Student: The target is a Bacillales protein containing an L,D-TPase catalytic domain: MRRSLLVGLLLAVLVGTPFRTGAETKPLVIVNKAINKLALVRDGRIEAVYPVATGVNAELTPEGLFTVTVKAENPYYRKKGIPGGAPNNPLGTRWIGFNARGTDGRIYGVHGTNNPASIGSYVSQGCVRMHNRDVEHLYERVPIGARVLILRSHEPFSAIAKRYGAVR

The starting binder is this nanobody: EVQLVESGGGLVQPGGSLTLSCAASGFTFSSSLMAWYRQAPGKKRELVAGIFPSGKLFYMDSVKGRFTISRDNAKNSVYLQMNSLRAEDTAVYYCAADFPDDRVGTRYWGQGTLVTVSS

A model of the two together, with the target as the first chain:
């Protein structure tokens, strides 16, 4: 890069201009509770949008910016003693847990379902539900350390992603 | 440090029997949910059977009455007795443990043992 361009960029940072780094191109998952949709933002673009189910009210599915801390294939549902992969397991085929409300990623998460008819509704007891096929695709693309943004917004996903530095 | 080592796989004719074993180390075996999973070519890995620390058993409908899961806490081992084998039972069989934290997302897998049911 030319010396004058680098000096100009550094000066902008020093005077409080927002600075974006290459590290902000890591995956971002956006859950918009206003429309019950989840967007995967990866490699500077919205790669996919999926239907989801979220909680009945604002208290059940926490809003904020969180970090993925736990992932599990065929998650064990400890509360009811249901083995991972069982047809009656309400977590479905994958668990992508995040650290909402100071938890370690084993309480709040994005997961599959044993009730696909619920997708698109406000019927979850706190987590974000997806069709099993959709969460399997998301699971392969969302590493530990990825960010999960949960909000209510009238904005399109492109505007939200741009505000969080995830698209160019 | 956690190890799950499956053994006992092989080639067997339809209607035959096979016993799979899984030797476990590196965790408190007696407190874990132990399970067998299988993956047939081109298919997702699926639950076969599970055994809780309490001794409570779980079987998928496709194997009920044909397969028996058991555990020996003194030997840190879990077993799958497979009887009346069918071609659709052909798969790589995996031992799995849900431990040590008893929370969602703590799962250990073995390397798998191949079972082929063919005439």
């Amino acid at each position: 890069m030319r010396r004058s361009l680098l000096v100009g960029l550094l000066l902008a940072v020093l005077v409080g201009t927002p600075f974006r780094t290459g590290a902000e191109t890591k995956p971002l998952v956006i859950v918009n509770k206003a429309i019950n949709k989840l967007a995967l933002v990866r490699d500077g673009r919205i790669e996919a949008v999926y239907p989801v189910a979220t909680g009945v009210n604002a208290e059940l599915t926490p809003e904020g910016l969180f970090t993925v801390t736990v992932k599990a294939e065929n998650p064990y549902y400890r509360k009811k003693g249901i083995p991972g992969g069982a047809p009656n397991n309400p977590l479905g085929t994958r668990w992508i847990g995040f650290n909402a409300r100071g938890t370690d990623g084993r309480i709040y998460g994005v997961h599959g379902t044993n009730n696909p008819a619920s997708i698109g509704s406000y019927v979850s007891q706190g987590c974000v539900r997806m069709h099993n096929r959709d969460v399997e695709h998301l699971y392969e693309r969302v590493p530990i350390g990825a960010r999960v943004l949960i909000l209510r917004s009238h904005e399109p996903f492109s505007a939200i992603a741009k505000r969080y530095g995830a698209v160019r | 440090e956690v190890q799950l080592v499956e053994s006992g796989g092989g080639l067997v004719q339809p209607g035959g029997s096979l016993t799979l074993s899984c030797a476990a180390s590196g965790f408190t075996f007696s407190s874990s949910l132990m399970a067998w999973y299988r993956q047939a070519p081109g298919k997702k890995r699926e639950l076969v059977a599970g055994i809780f620390p309490s001794g409570k058993l779980f079987y998928m409908d496709s194997v009920k009455g044909r397969f028996t899961i058991s555990r020996d806490n003194a030997k840190n081992s879990v077993y799958l007795q497979m009887n009346s084998l069918r071609a659709e039972d052909t798969a790589v069989y995996y031992c799995a443990a849900d431990f040590p934290d008893d929370r969602v997302g703590t799962r250990y897998w073995g390397q798998g043992t191949l079972v082929t049911v063919s005439s």

How does it sit on the target?

Tutor: The structures and binding changes we discuss are computed predictions, not experimental observations. Numbering is sequential along each chain, not by an antibody scheme.

The binder's CDR3 loop gathers around target R106, with a salt bridge from D101 and hydrogen bonds from T106 and the V104 backbone. Binder L33, F52 and D98 rest against target Y76. Binder F58 and framework residues Y37, L47 and M60 cover the target loop from P83 to P87, while binder K44 and R45 pair with target E136 and E73.

Student: What does F58W do in the binder's CDR2?

Tutor: The modelled interface deteriorates. F58 lies against target P83 and A86, whereas the tryptophan variant has no reliable pose. The larger double ring may be too bulky for this patch.

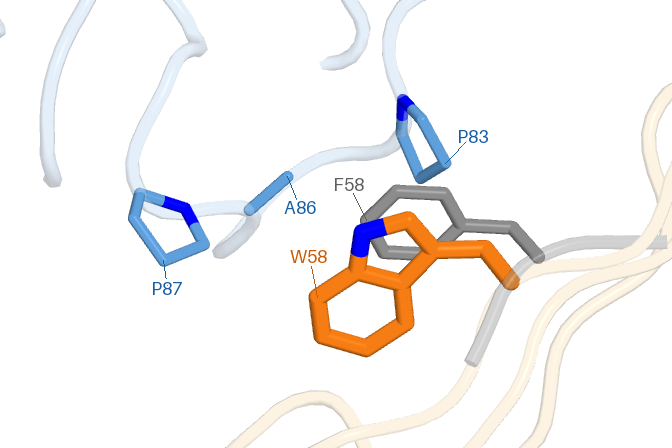
F58W beside target P83, A86 and P87, with the old side chain gray, the new one orange and target residues blue. Dashes in these pictures mark polar contacts in a single prediction; the description keeps to bonds found in a majority of the models.

Student: What about D102G, in CDR3?

Tutor: The modelled interface improves greatly, and this variant becomes the current lead. D102 only grazes target R78, but G102 hydrogen bonds to it through the backbone. Binder R103 also gains a backbone-to-backbone bond with target R106, binder V104 meets target P75, and binder R107 bonds to the backbone of target E73. Glycine allows backbone angles that other residues resist, which probably lets the whole loop settle.

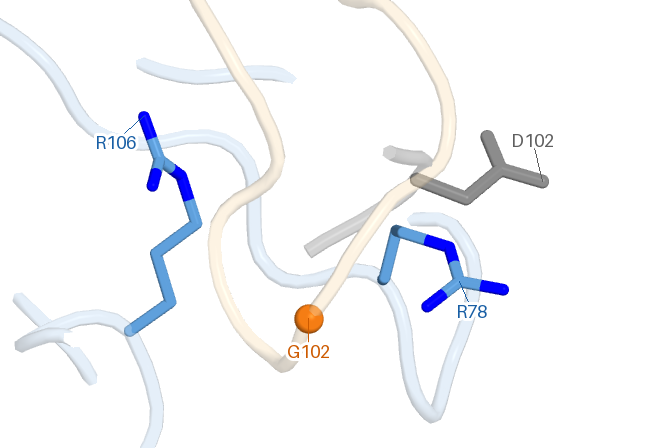
D102G with target R78 and R106, the old binder laid onto the new pose.

Student: With G102 in place, how does D101Y fare?

Tutor: The modelled interface deteriorates sharply. The salt bridge to target R106 disappears, and tyrosine makes only glancing contact with that residue and target R78. Binder V104 also loses its packing against target R106. A neutral ring seems a poor substitute for a negative charge beside these arginines.

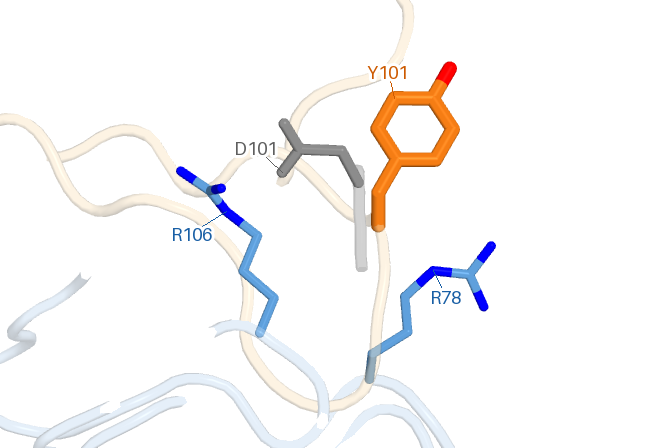
D101Y with target R78 and R106.

Student: And its neighbor, with P100W?

Tutor: That brings a large deterioration in the modelled interface. P100 rests against target R78, and with tryptophan the binder cannot be placed confidently. Proline restricts the backbone, so the mutation may remove a support for the loop as well as add bulk.

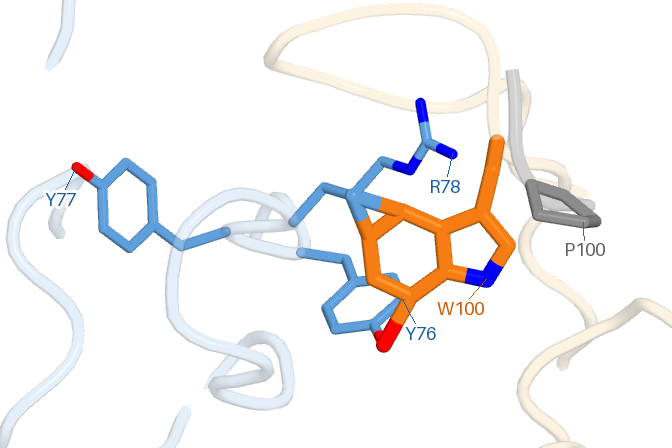
P100W with target Y76, Y77 and R78.

Student: What happens with P100T?

Tutor: Again the modelled interface deteriorates greatly. Threonine scarcely reaches target R78, and binder V104 trades its packing on target R106 for a backbone hydrogen bond. Since a small replacement suffers along with a large one, proline's particular shape is probably what matters.

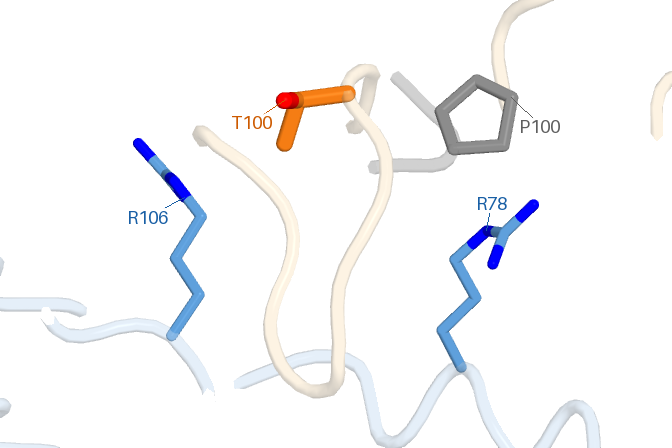
P100T with target R78 and R106.

Student: How about R107I, near the end of CDR3?

Tutor: The modelled interface deteriorates markedly. Binder R107 hydrogen bonds to the backbone of target E73 and N74. An isoleucine side chain cannot donate such bonds, which is a likely cause, though the variant gives no dependable pose to inspect.

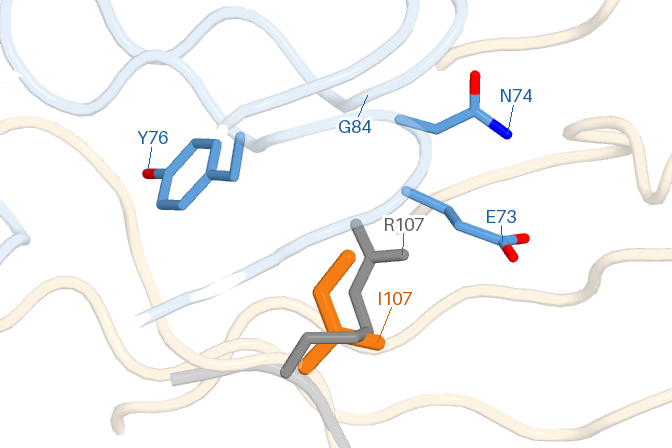
R107I with target E73, N74, Y76 and G84.

Student: And the binder mutation T106A?

Tutor: Here too the modelled interface deteriorates severely. Binder T106 hydrogen bonds to target R106, while the alanine variant's placement is uncertain. Alanine lacks threonine's hydroxyl, which suggests that this small polar contact matters considerably.

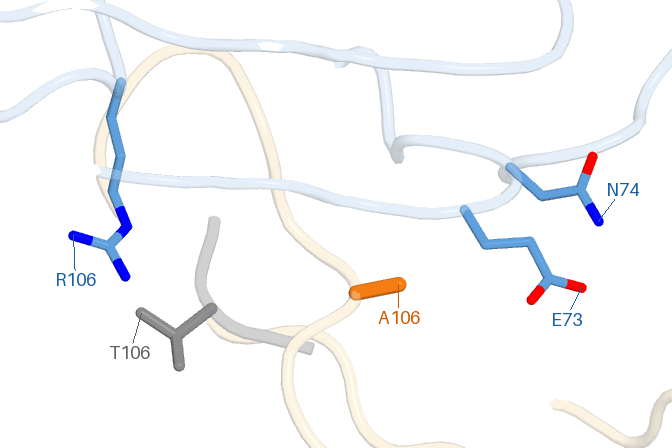
T106A with target E73, N74 and R106, the variant laid onto the earlier design's pose.

Student: Over in CDR1, what does L33D do?

Tutor: It makes the modelled interface deteriorate greatly. In the current lead, L33 nestles against target Y76 and P83; with aspartate, no trustworthy pose emerges. A charge between those rings would presumably give up water without finding a compensating partner.

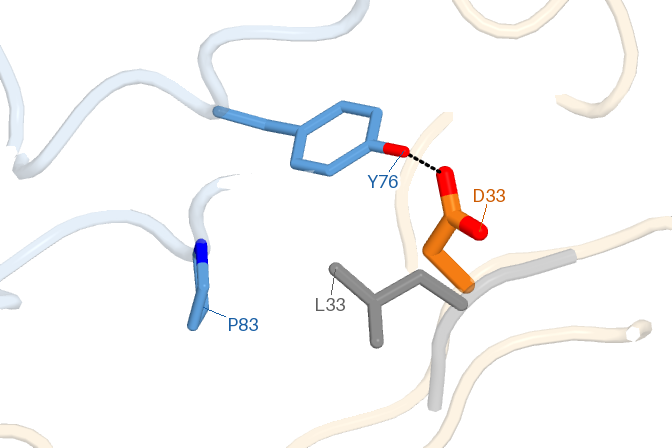
L33D with target Y76 and P83.

Student: Back in CDR3, what about G105K?

Tutor: The modelled interface deteriorates steeply. G105 hardly touches target R106, and the lysine variant has no reliable pose, so contacts alone do not explain it. The loop may need glycine's flexibility, or a long positive side chain may sit badly near the target arginine.

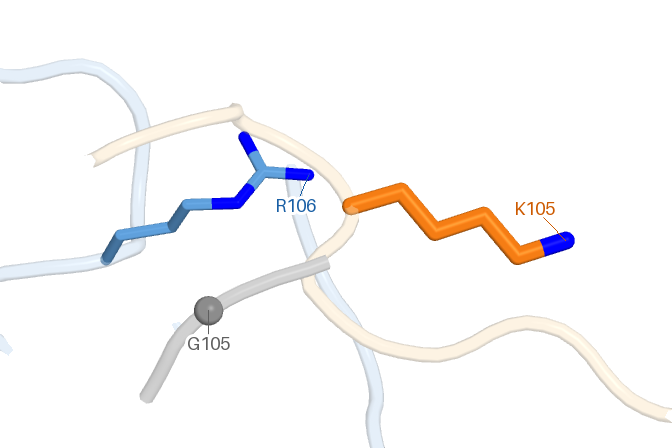
G105K with target R106, the variant laid onto the earlier design's pose.

Student: How does R103V compare with the current lead?

Tutor: The modelled interface deteriorates. Valine keeps the backbone bonds to target R78 and R106 and the packing on target Y77. However, it loses arginine's contact with target W95, and it rests against target I107 instead of bonding to its backbone. Binder V104 also stops packing on target R106. The surviving backbone bonds may limit the damage, while arginine's reach appears to add something.

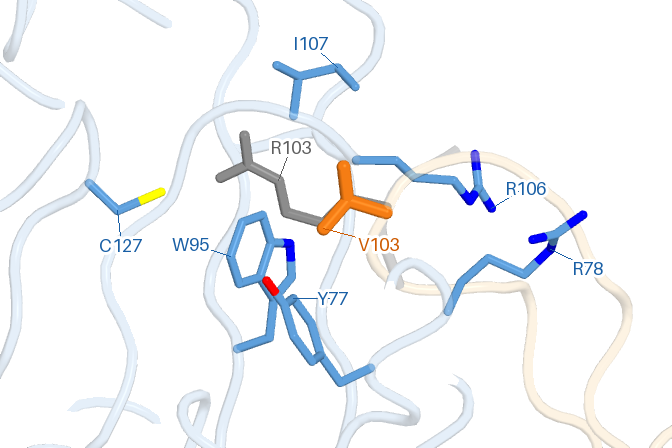
R103V with target Y77, R78, W95, R106, I107 and C127.

Student: What does D101E give?

Tutor: The modelled interface deteriorates, though less than with tyrosine. Glutamate keeps the charge but loses the salt bridge to target R106, merely brushing it and target R78. The acid apparently has to sit at the distance that aspartate's shorter chain provides.

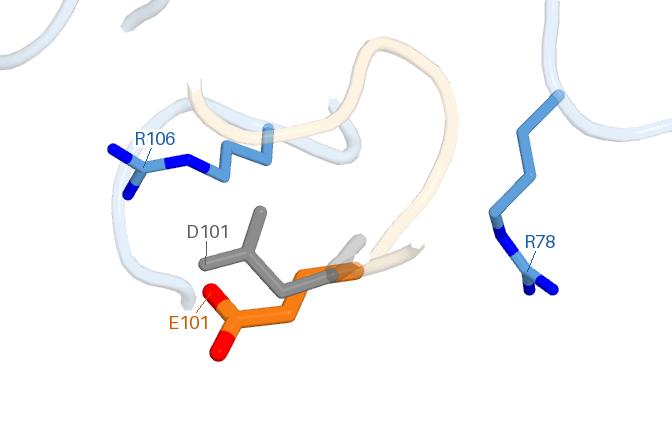
D101E with target R78 and R106.

Student: And G102Q?

Tutor: With glutamine, the modelled interface deteriorates. Q102 leans on target I107, and binder V104 and G105 gain backbone hydrogen bonds to target R106, but glycine's bond to target R78 is gone. The new contacts seem not to repay the loss of that bond or of glycine's freedom.

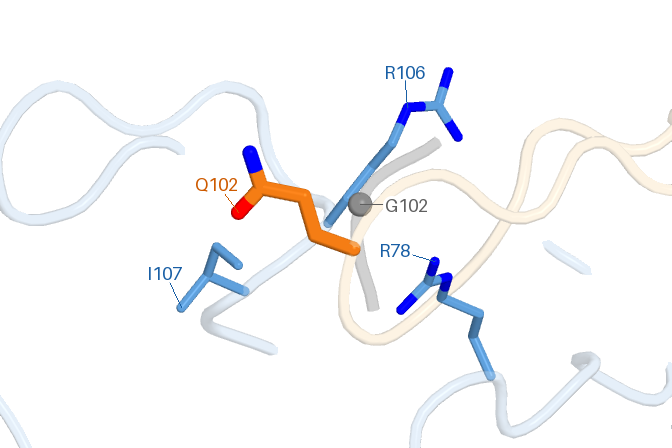
G102Q with target R78, R106 and I107.

Student: Returning to CDR2, what about F58Y?

Tutor: The modelled interface improves, so F58Y joins D102G in the current lead. Tyrosine covers target P83 and A86 just as phenylalanine does, and binder L47 picks up contact with target P83. No hydrogen bond appears for the added hydroxyl, so the gain is only partly explained. Taken with F58W, this suggests that a single aromatic ring suits the site.

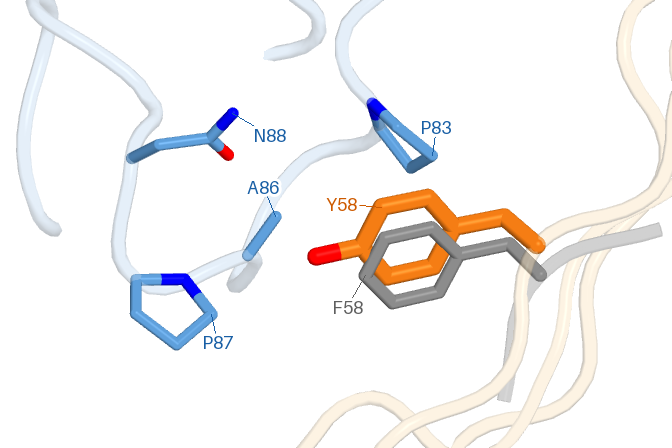
F58Y with target P83, A86, P87 and N88.

Student: What does F52N do in the same loop?

Tutor: It improves the modelled interface and is carried into the current lead. F52 lies against target Y76, G81 and P83. Asparagine keeps only the G81 contact but adds a hydrogen bond to that residue's backbone, and such an exposed backbone may favor a small polar partner. Binder Y58 also shifts from target A86 to I82.

There are apparent costs: binder R45 loses its salt bridge to target E73 and its backbone bond to target N74, and binder K44 comes near the like charge of target R94. Those framework interactions seem to count for less.

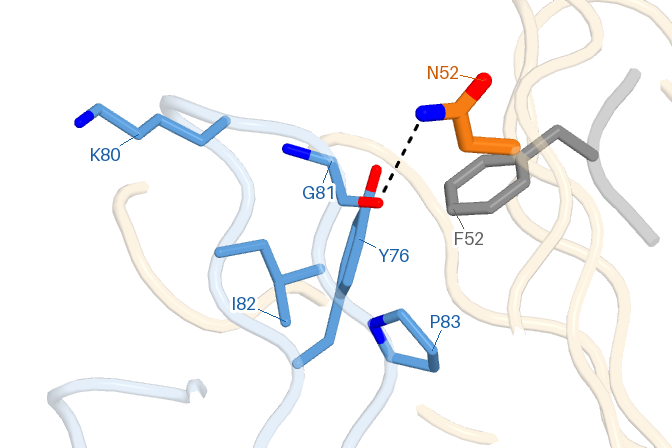
F52N with target Y76, K80, G81, I82 and P83.

Student: On that background, how does G102S fare?

Tutor: The modelled interface deteriorates sharply. Serine sits against target R106, and the backbone bond to target R78 is lost. Binder R103 exchanges packing on target I107 for a hydrogen bond, while binder V104 gains a backbone bond to target R106 but loses packing there and on target L91. Even a small side chain seems enough to unsettle the loop.

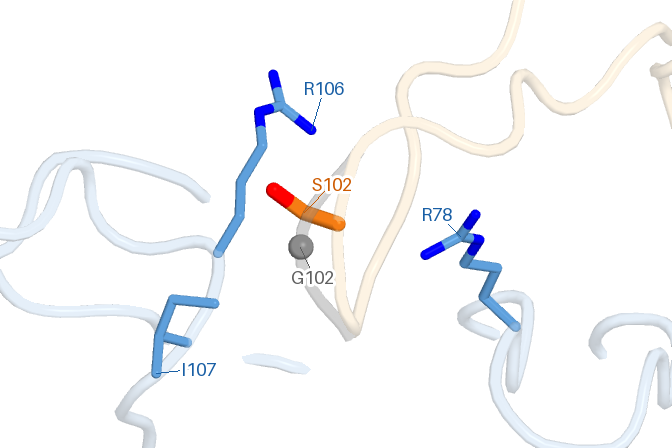
G102S with target R78, R106 and I107.

Student: And G102M?

Tutor: Another large deterioration of the modelled interface follows. Methionine only skims target R106 and lacks the bond to target R78. Binder R103 again loses packing on target I107, as does binder V104 on target L91 and R106. Aspartate, glutamine, serine and methionine all trail glycine despite their different chemistries, which points to a backbone requirement.

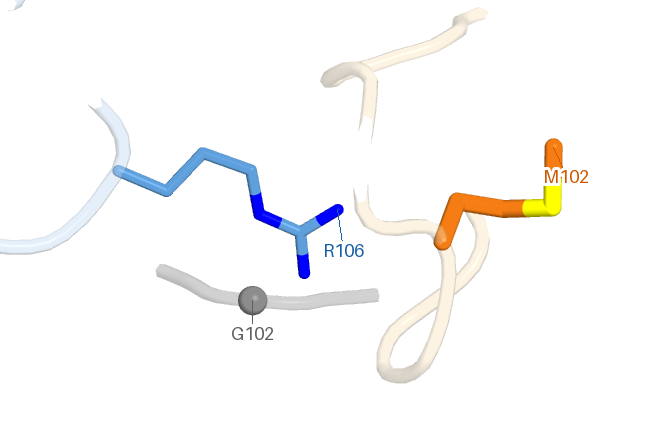
G102M with target R106, the old binder laid onto the new pose.

Student: What about D98L, near the start of CDR3?

Tutor: The modelled interface deteriorates greatly. D98 lies against target Y76, and the leucine variant cannot be positioned with confidence. Leucine could in principle pack on a ring too, so that contact does not explain the result. Aspartate might help shape the loop.

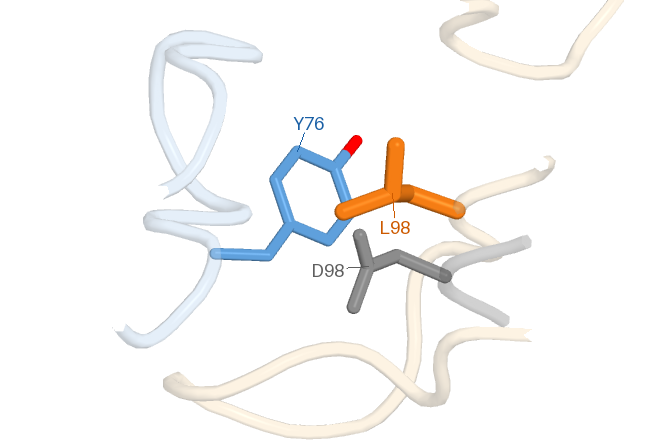
D98L with target Y76.

Student: How does V104Y turn out?

Tutor: The modelled interface deteriorates. Valine fits among target P75, L91, W95 and R106. Tyrosine gives up L91 and reaches target V70 and A72. Meanwhile, binder R103 moves from target I107 to W95 and C127, and binder G105 loses its backbone bond to target R106. The ring touches more of the target but may displace its own neighbors.

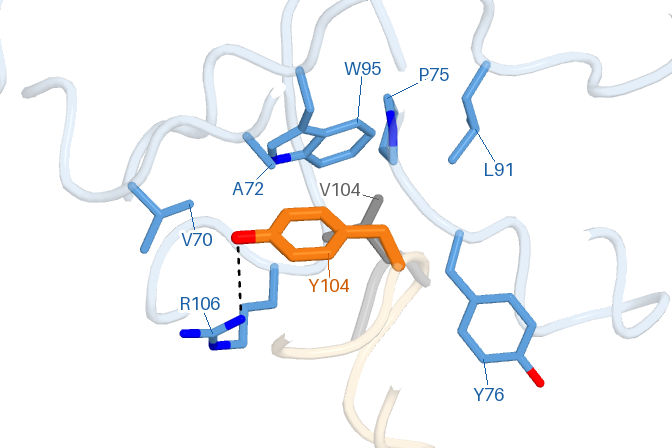
V104Y with target V70, A72, P75, Y76, L91, W95 and R106.

Student: Which variant is best overall?

Tutor: It is the one combining D102G, F58Y and F52N. Its modelled interface is confidently predicted and greatly improved over the start, with the largest step coming from D102G. Its sequence is: EVQLVESGGGLVQPGGSLTLSCAASGFTFSSSLMAWYRQAPGKKRELVAGINPSGKLYYMDSVKGRFTISRDNAKNSVYLQMNSLRAEDTAVYYCAADFPDGRVGTRYWGQGTLVTVSS

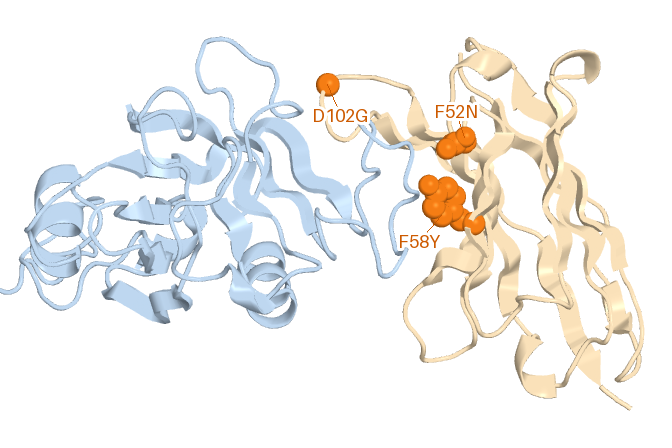
The whole final complex, with the target pale blue, the binder pale orange and side chains that differ from the start as orange spheres.

Student: So what does this target want from a binder?

Tutor: The predictions favor a CDR3 whose backbone can hydrogen bond to target R78 and R106. In the binder, that means proline at 100, glycine at 102 and 105, a short acid at 101 and threonine at 106. Arginine is preferred at 103 and at 107, where it bonds to the backbone of target N74, and a compact valine at 104 suits the hydrophobic patch around target W95.

Along the target stretch from Y76 to P87, they favor binder L33 and D98 against the tyrosine, a small polar N52 bonding to target G81, and the single ring of Y58 over target P83. Binder Y37, L47 and M60 also cover this stretch, though no variant tests them.

They disfavor side chains at binder 102, added bulk at 104 or 105, tryptophan at 58, an acid at 33, and hydrophobic replacements for the polar CDR3 residues. Extra contacts do not appear to pay when they disturb the way that loop sits.